# Reshaping an antibody against a RelE/ParE family toxin

The target is a bacterial RelE/ParE family toxin from a type II toxin-antitoxin system. The binder is an antibody Fv, whose heavy chain (HC) and light chain (LC) are each numbered sequentially. Nothing here is measured: every structure and outcome is a prediction.

Target: MHFKDSKAQLFWLSLGSKQGLYPGIARILMRKLRMLDAARQLYDLREPPGNKFKALHGDRRGQFSIRVNAQYRICFNWSEEGARNIEVLDYHH

Starting design: VH: EVQLVESGGGLVQPGGSLRLSCAASGFTFIDYEMHWVRQAPGKGLEWVAGISLVMGETYYADSVKGRFTISADTSKNTAYLQMNSLRAEDTAVYYCARGDYLSNGQLAYWGQGTLVTVSS VL: DIQMTQSPSSLSASVGDRVTITCRASQFVSNSKLAWYQQKPGKAPKLLIYGASNLESGVPSRFSGSGSGTDFTLTISSLQPEDFATYYCQQAYDNPFTFGQGTKVEIK

Residues marked HC or LC belong to the antibody, and all others to the toxin. In the starting model, CDR-H1 lies along Gln41, Leu42, Tyr43 and Glu80. HC Val54 and HC Tyr101 cover a hydrophobic patch around Leu42 and Phe64, with HC Met55 nearby on Phe53. The light chain meets the loop from Gly58 to Arg61, and HC Glu33 forms a salt bridge with Arg61.

Each round changes the incumbent, the best design so far, and is compared with it.

## HC Leu102Ile

What happens when this CDR-H3 leucine becomes its isomer? Predicted affinity is lower, and the starting design stays. HC Leu102 rests against Ser79 and Arg84, whereas isoleucine only grazes Asn77 and Arg84. Branching closer to the backbone probably puts its bulk in the wrong place for this surface.

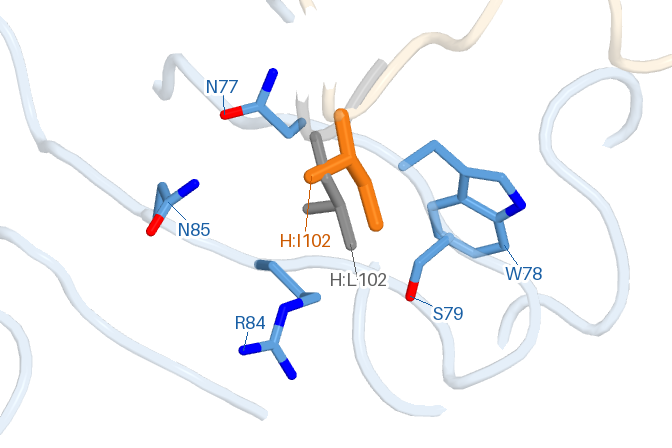
HC Leu102Ile near Ser79 and Arg84, with the old side chain gray, the new one orange and the toxin's residues blue. These views use one predicted model apiece and draw its polar contacts as dashes; the description keeps to bonds found in a majority of the models.

## HC Thr28His + HC Tyr32Arg + HC Tyr101Ile

How do these changes across CDR-H1 and CDR-H3 fare? The variant is expected to be a much weaker binder and is dropped. In the incumbent, HC Thr28 and HC Tyr32 hydrogen-bond to Glu80, while HC Tyr101 lies against Leu42, Gly62, Phe64 and Trp78. Arginine might suit a glutamate, but isoleucine lacks tyrosine's broad face. The variant cannot be placed reliably, and no single change can be blamed.

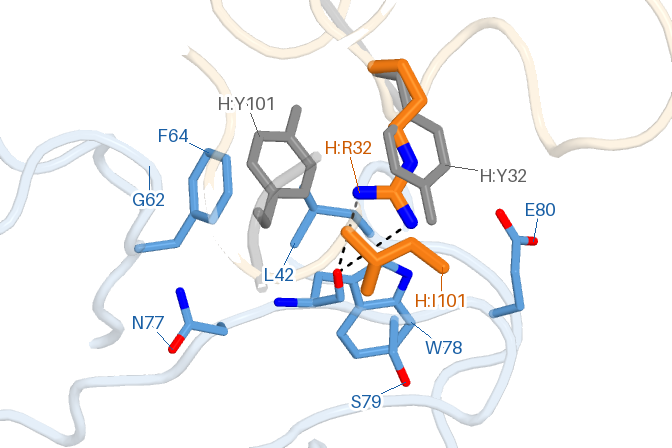
HC Tyr101Ile and HC Tyr32Arg, with Leu42, Phe64, Trp78 and Glu80.

## HC Phe27Leu

Can leucine stand in for this CDR-H1 ring? The change is computed to be strongly unfavorable. HC Phe27 touches only Glu80, which hardly explains why the variant has no dependable binding mode. The ring may support the shape of CDR-H1, so positioning its neighbors. Phenylalanine stays.

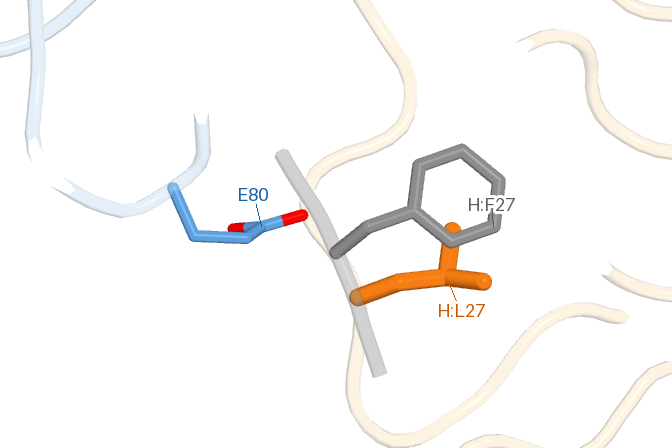
HC Phe27Leu beside Glu80.

## HC Asp31Glu

What does one extra methylene do in CDR-H1? Predicted affinity is far lower, so aspartate remains. HC Asp31 nestles against Gln41 and Leu42, hydrogen-bonding to Trp78 and to the backbone of Leu42 and Tyr43. Glutamate keeps the charge, yet yields no trustworthy complex. These bonds seem to need a polar group at just the right reach.

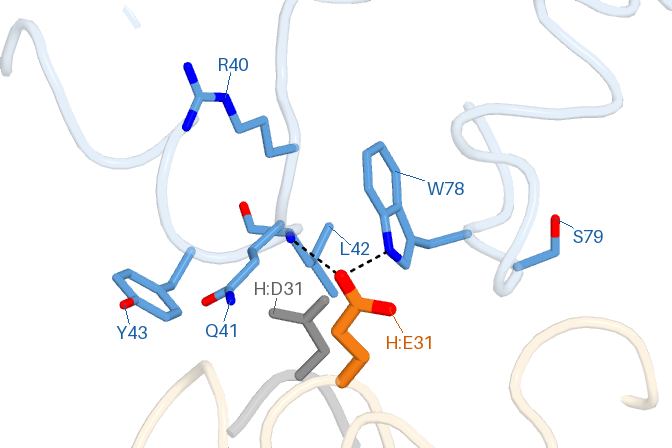
HC Asp31Glu among Gln41, Leu42, Tyr43 and Trp78.

## LC Lys33Gln

How does a neutral amide compare with lysine in CDR-L1? This design is expected to be a much stronger binder, and it becomes the incumbent.

The lysine lies against Gly58, Asp59 and Arg61, bonding to the backbone of the latter two. Glutamine confines itself to Arg61, keeping both the packing and the backbone hydrogen bond. Elsewhere, the backbone of HC Gly105 gains a bond to Arg61, while HC Asp31 loses its bond to Trp78. Removing a positive charge from beside the arginine plausibly outweighs the lost contacts.

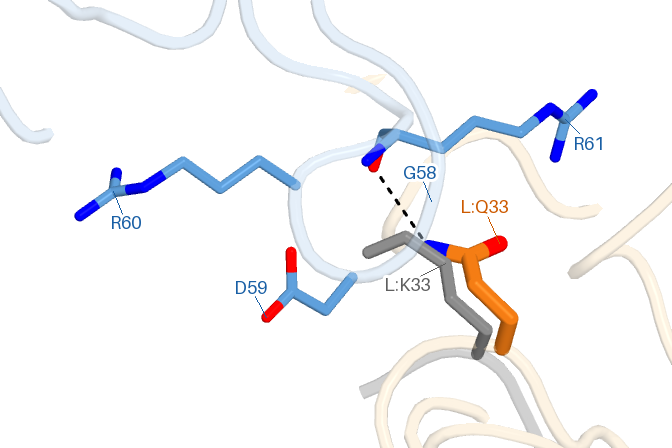
LC Lys33Gln against the loop from Gly58 to Arg61.

## HC Val54Ala + HC Leu102Asp + LC Phe97Ile

What follows from altering CDR-H2, CDR-H3 and CDR-L3 together? The combination is computed to be very unfavorable and is discarded. HC Val54 sits among Leu42, Tyr43, Phe53 and Phe64, HC Leu102 meets Asn77, Ser79 and Arg84, and LC Phe97 leans on Arg61. Each replacement removes nonpolar surface, a possible reason the variant's placement is uncertain, though their effects cannot be separated.

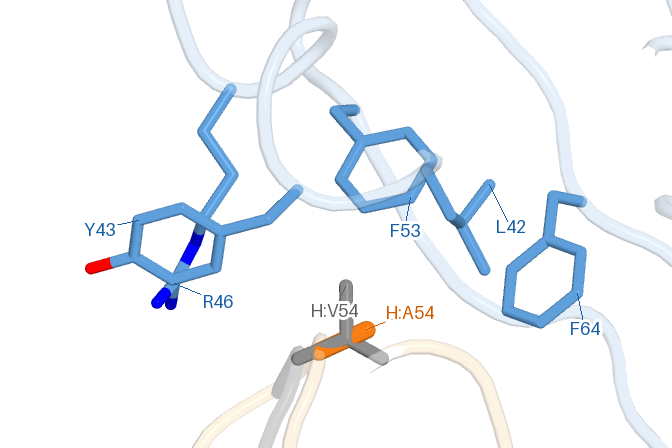
HC Val54Ala with Leu42, Tyr43, Phe53 and Phe64.

## LC Ala92Ser

Does adding a hydroxyl in CDR-L3 matter? Predicted affinity is lower, and the incumbent holds. Alanine just brushes Arg61, and serine presses more closely against it. However, LC Ser32 no longer packs against Asp59, and HC Asp31 is no longer near the like-charged Glu80. These mixed shifts offer no clear explanation.

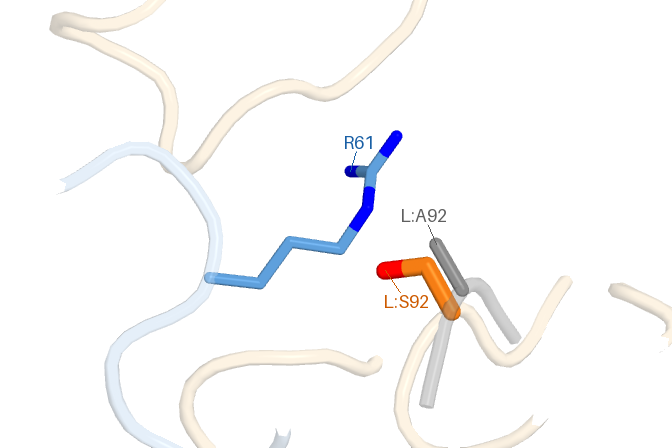
LC Ala92Ser next to Arg61.

## HC Phe27Leu + HC Tyr32Trp + HC Tyr101His

How does the design respond when these aromatics are exchanged? It is expected to be a far weaker binder, so none of the changes is kept. HC Tyr32 loses the hydroxyl available to Glu80, and histidine offers a smaller, more polar ring to the Leu42 and Phe64 patch. No reliable complex emerges. Since HC Phe27Leu alone is already predicted to be very costly in the starting design, this says little about the other changes.

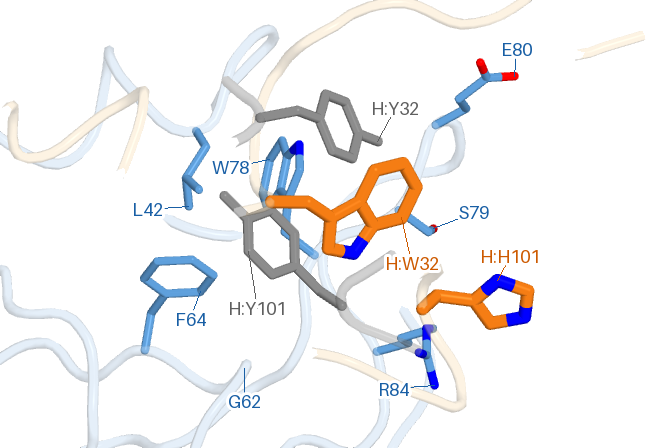
HC Tyr101His and HC Tyr32Trp, with Leu42, Phe64, Trp78 and Glu80.

## LC Ser32Asp

What about an acid in place of this CDR-L1 serine? Predicted affinity falls steeply, and serine stays. LC Ser32 touches Asp59 and hydrogen-bonds to its backbone. The variant has no convincing binding mode, perhaps because a bulkier, negatively charged group fits poorly beside the toxin's own aspartate.

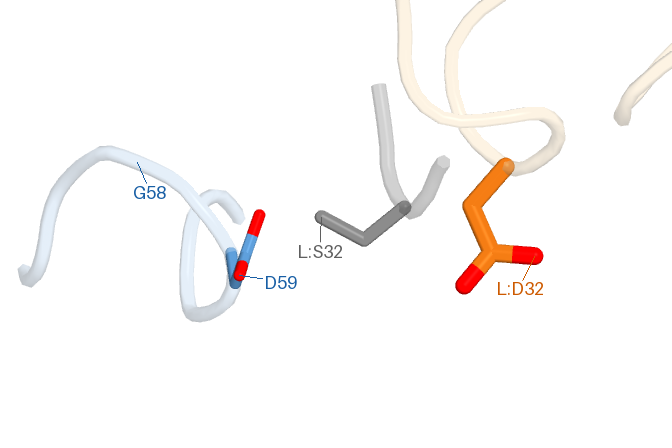
LC Ser32Asp near Gly58 and Asp59.

## HC Gln106Trp + LC Ala92Trp

What does a tryptophan in each CDR3 bring? The pair is computed to be unfavorable and is set aside. Both original residues skim Arg61. LC Trp92 packs against it and LC Tyr93 gains contact with Asp59, but HC Trp106 finds no lasting partner. HC Gly105 loses its bond to Arg61, and HC Leu102 leaves Asn77, suggesting that the added bulk displaces CDR-H3.

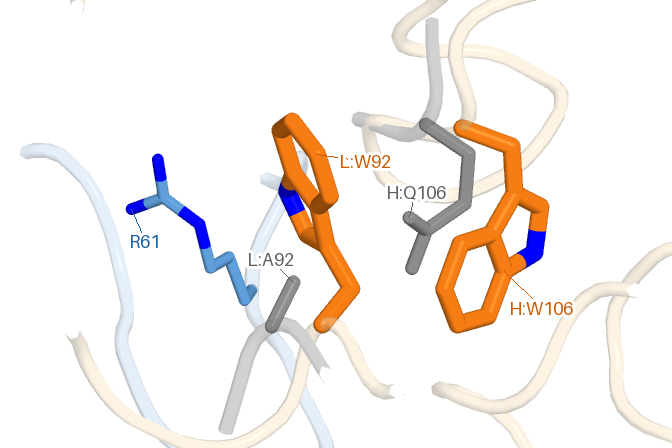
LC Ala92Trp and HC Gln106Trp, with Arg61.

## HC Asp31Met + LC Ser32Thr

How do larger side chains fare in both CDR1 loops? Predicted affinity is much lower, leaving the incumbent in place. Methionine cannot reproduce aspartate's hydrogen bonds to the backbone of Leu42 and Tyr43, and threonine adds a methyl where serine meets Asp59. Either could matter, and the variant's position on the toxin is unresolved.

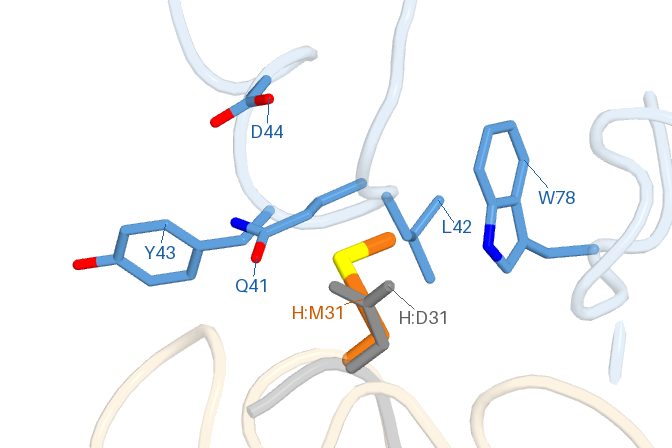
HC Asp31Met, laid onto the earlier design's pose, with Gln41, Leu42, Tyr43 and Trp78.

## HC Gly56Asp + HC Gly105Asn

What happens when glycines in CDR-H2 and CDR-H3 acquire side chains? The result is expected to be a stronger binder and takes over as incumbent.

HC Asn105 packs against Arg61, where glycine offers only a backbone hydrogen bond. HC position 56 makes no persistent contact before or after. HC Asp31 regains its bond to Trp78, while HC Val54 loses touch with Phe64. The new packing may help, as may stiffer loops, but neither change is tested alone.

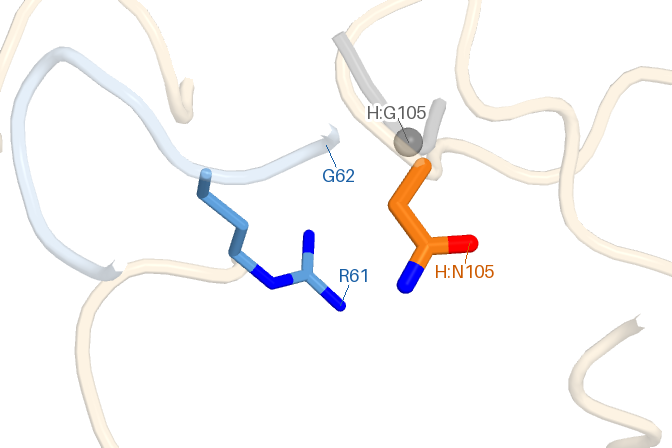
HC Gly105Asn beside Arg61 and Gly62.

## HC Thr28Val + HC Tyr101Arg + HC Leu102Arg

How do a valine in CDR-H1 and adjacent arginines in CDR-H3 perform? They are computed to be highly unfavorable together and are not retained. Valine lacks the hydroxyl HC Thr28 offers Glu80. One arginine replaces the ring on the hydrophobic patch, and the other replaces the leucine beside positively charged Arg84. All are plausible liabilities, but the modelled complex is too uncertain to choose among them.

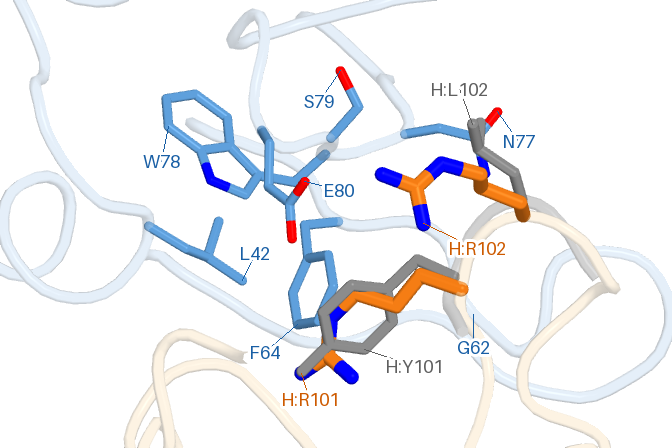
HC Tyr101Arg and HC Leu102Arg, with Leu42, Phe64, Trp78 and Ser79.

## HC Thr28Ser + HC Asp31Tyr

What comes of shrinking one CDR-H1 residue and enlarging another? Predicted affinity drops sharply, and the incumbent stands. Serine keeps a hydroxyl for Glu80 but lacks threonine's methyl, which may help it pack on Gln41. Tyrosine puts a large ring where aspartate bonds to the toxin's backbone. The variant has no credible placement, like the others that replace HC Asp31, although serine may contribute.

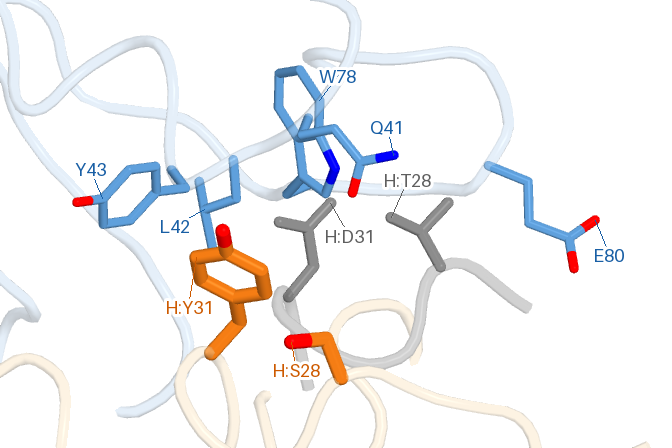
HC Asp31Tyr and HC Thr28Ser, with Gln41, Leu42, Tyr43, Trp78 and Glu80.

## LC Ala92Ser + LC Asp94Ser + LC Phe97Leu

How does this reworking of CDR-L3 turn out? Predicted affinity is higher, and all of it carries forward.

LC Ser92 again sits closer to Arg61 than alanine does, while LC Leu97 only grazes the arginine that phenylalanine packs against. LC position 94 has no stable contact either way, and HC Val54 recovers Phe64. Since LC Ala92Ser alone is computed to be unfavorable in an earlier incumbent, the gain may come from its companions or its new surroundings.

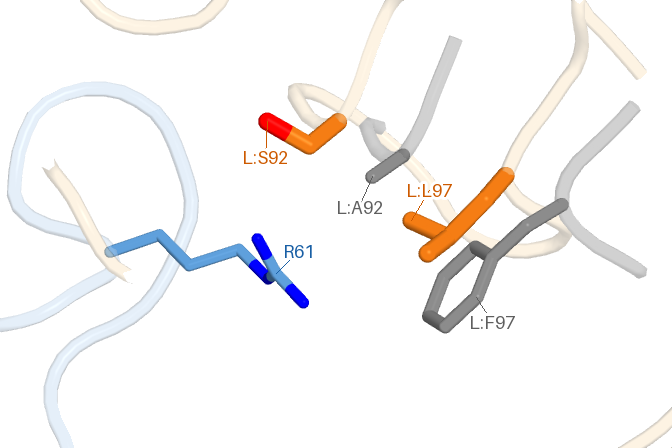
LC Ala92Ser and LC Phe97Leu, with Arg61.

## HC Thr28Ile + HC Asn104Tyr + LC Leu97Phe

What if the CDR-L3 phenylalanine returns alongside larger residues in CDR-H1 and CDR-H3? The variant is expected to be a weaker binder and is not adopted.

LC Phe97 restores packing on Arg61, and HC Tyr104, like asparagine, only skims Arg61 and Gly62. HC Ile28 keeps contact with Gln41 but loses threonine's hydrogen bonds to Glu80. HC Tyr32 also loses its bond to the Glu80 backbone, and HC Asp31 its bond to Trp78. A loosened CDR-H1 is a reasonable suspect, though no change is isolated.

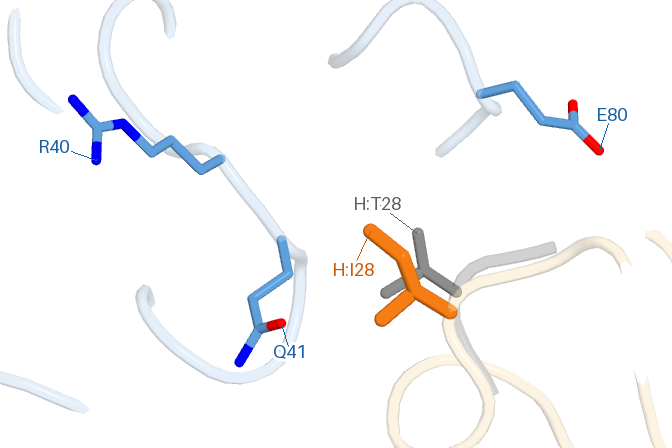
HC Thr28Ile with Arg40, Gln41 and Glu80.

## The resulting design

The best design carries HC Gly56Asp + HC Gly105Asn + LC Lys33Gln + LC Ala92Ser + LC Asp94Ser + LC Phe97Leu. Its interface is modelled with confidence, and its predicted affinity is far higher than the starting design's.

Final design: VH: EVQLVESGGGLVQPGGSLRLSCAASGFTFIDYEMHWVRQAPGKGLEWVAGISLVMDETYYADSVKGRFTISADTSKNTAYLQMNSLRAEDTAVYYCARGDYLSNNQLAYWGQGTLVTVSS VL: DIQMTQSPSSLSASVGDRVTITCRASQFVSNSQLAWYQQKPGKAPKLLIYGASNLESGVPSRFSGSGSGTDFTLTISSLQPEDFATYYCQQSYSNPLTFGQGTKVEIK

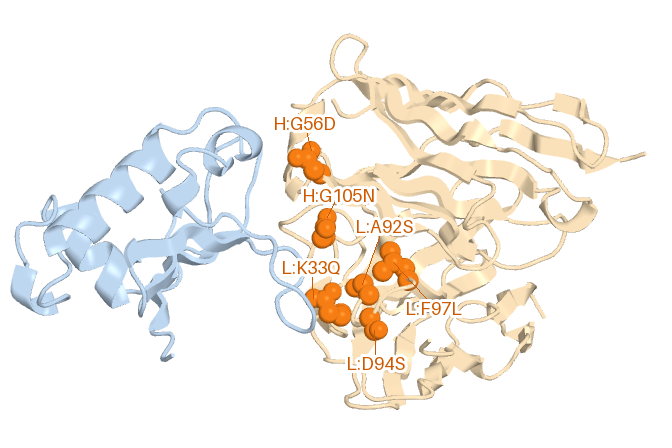
The whole final complex, with the toxin pale blue, the antibody pale orange and the side chains that differ from the start as orange spheres.

## What this toxin wants from a binder

The predictions favor keeping CDR-H1 intact: a short aspartate at HC 31 for the Leu42 and Tyr43 backbone, hydroxyl-bearing HC Thr28 and HC Tyr32 for Glu80, and phenylalanine at HC 27. HC Val54, HC Met55 and HC Tyr101 supply hydrophobic cover around Leu42, Phe53 and Phe64, though none is varied alone. At HC 102, leucine is preferred to isoleucine.

Around Arg61, the predictions favor modest, neutral polar side chains beside the HC Glu33 salt bridge. The clearest case is glutamine at LC 33, while HC Asn105 and LC Ser92 are supported only in combination with other changes. They argue against lysine at LC 33, an acid at LC 32 facing Asp59, longer side chains at HC 31, and paired tryptophans at HC 106 and LC 92.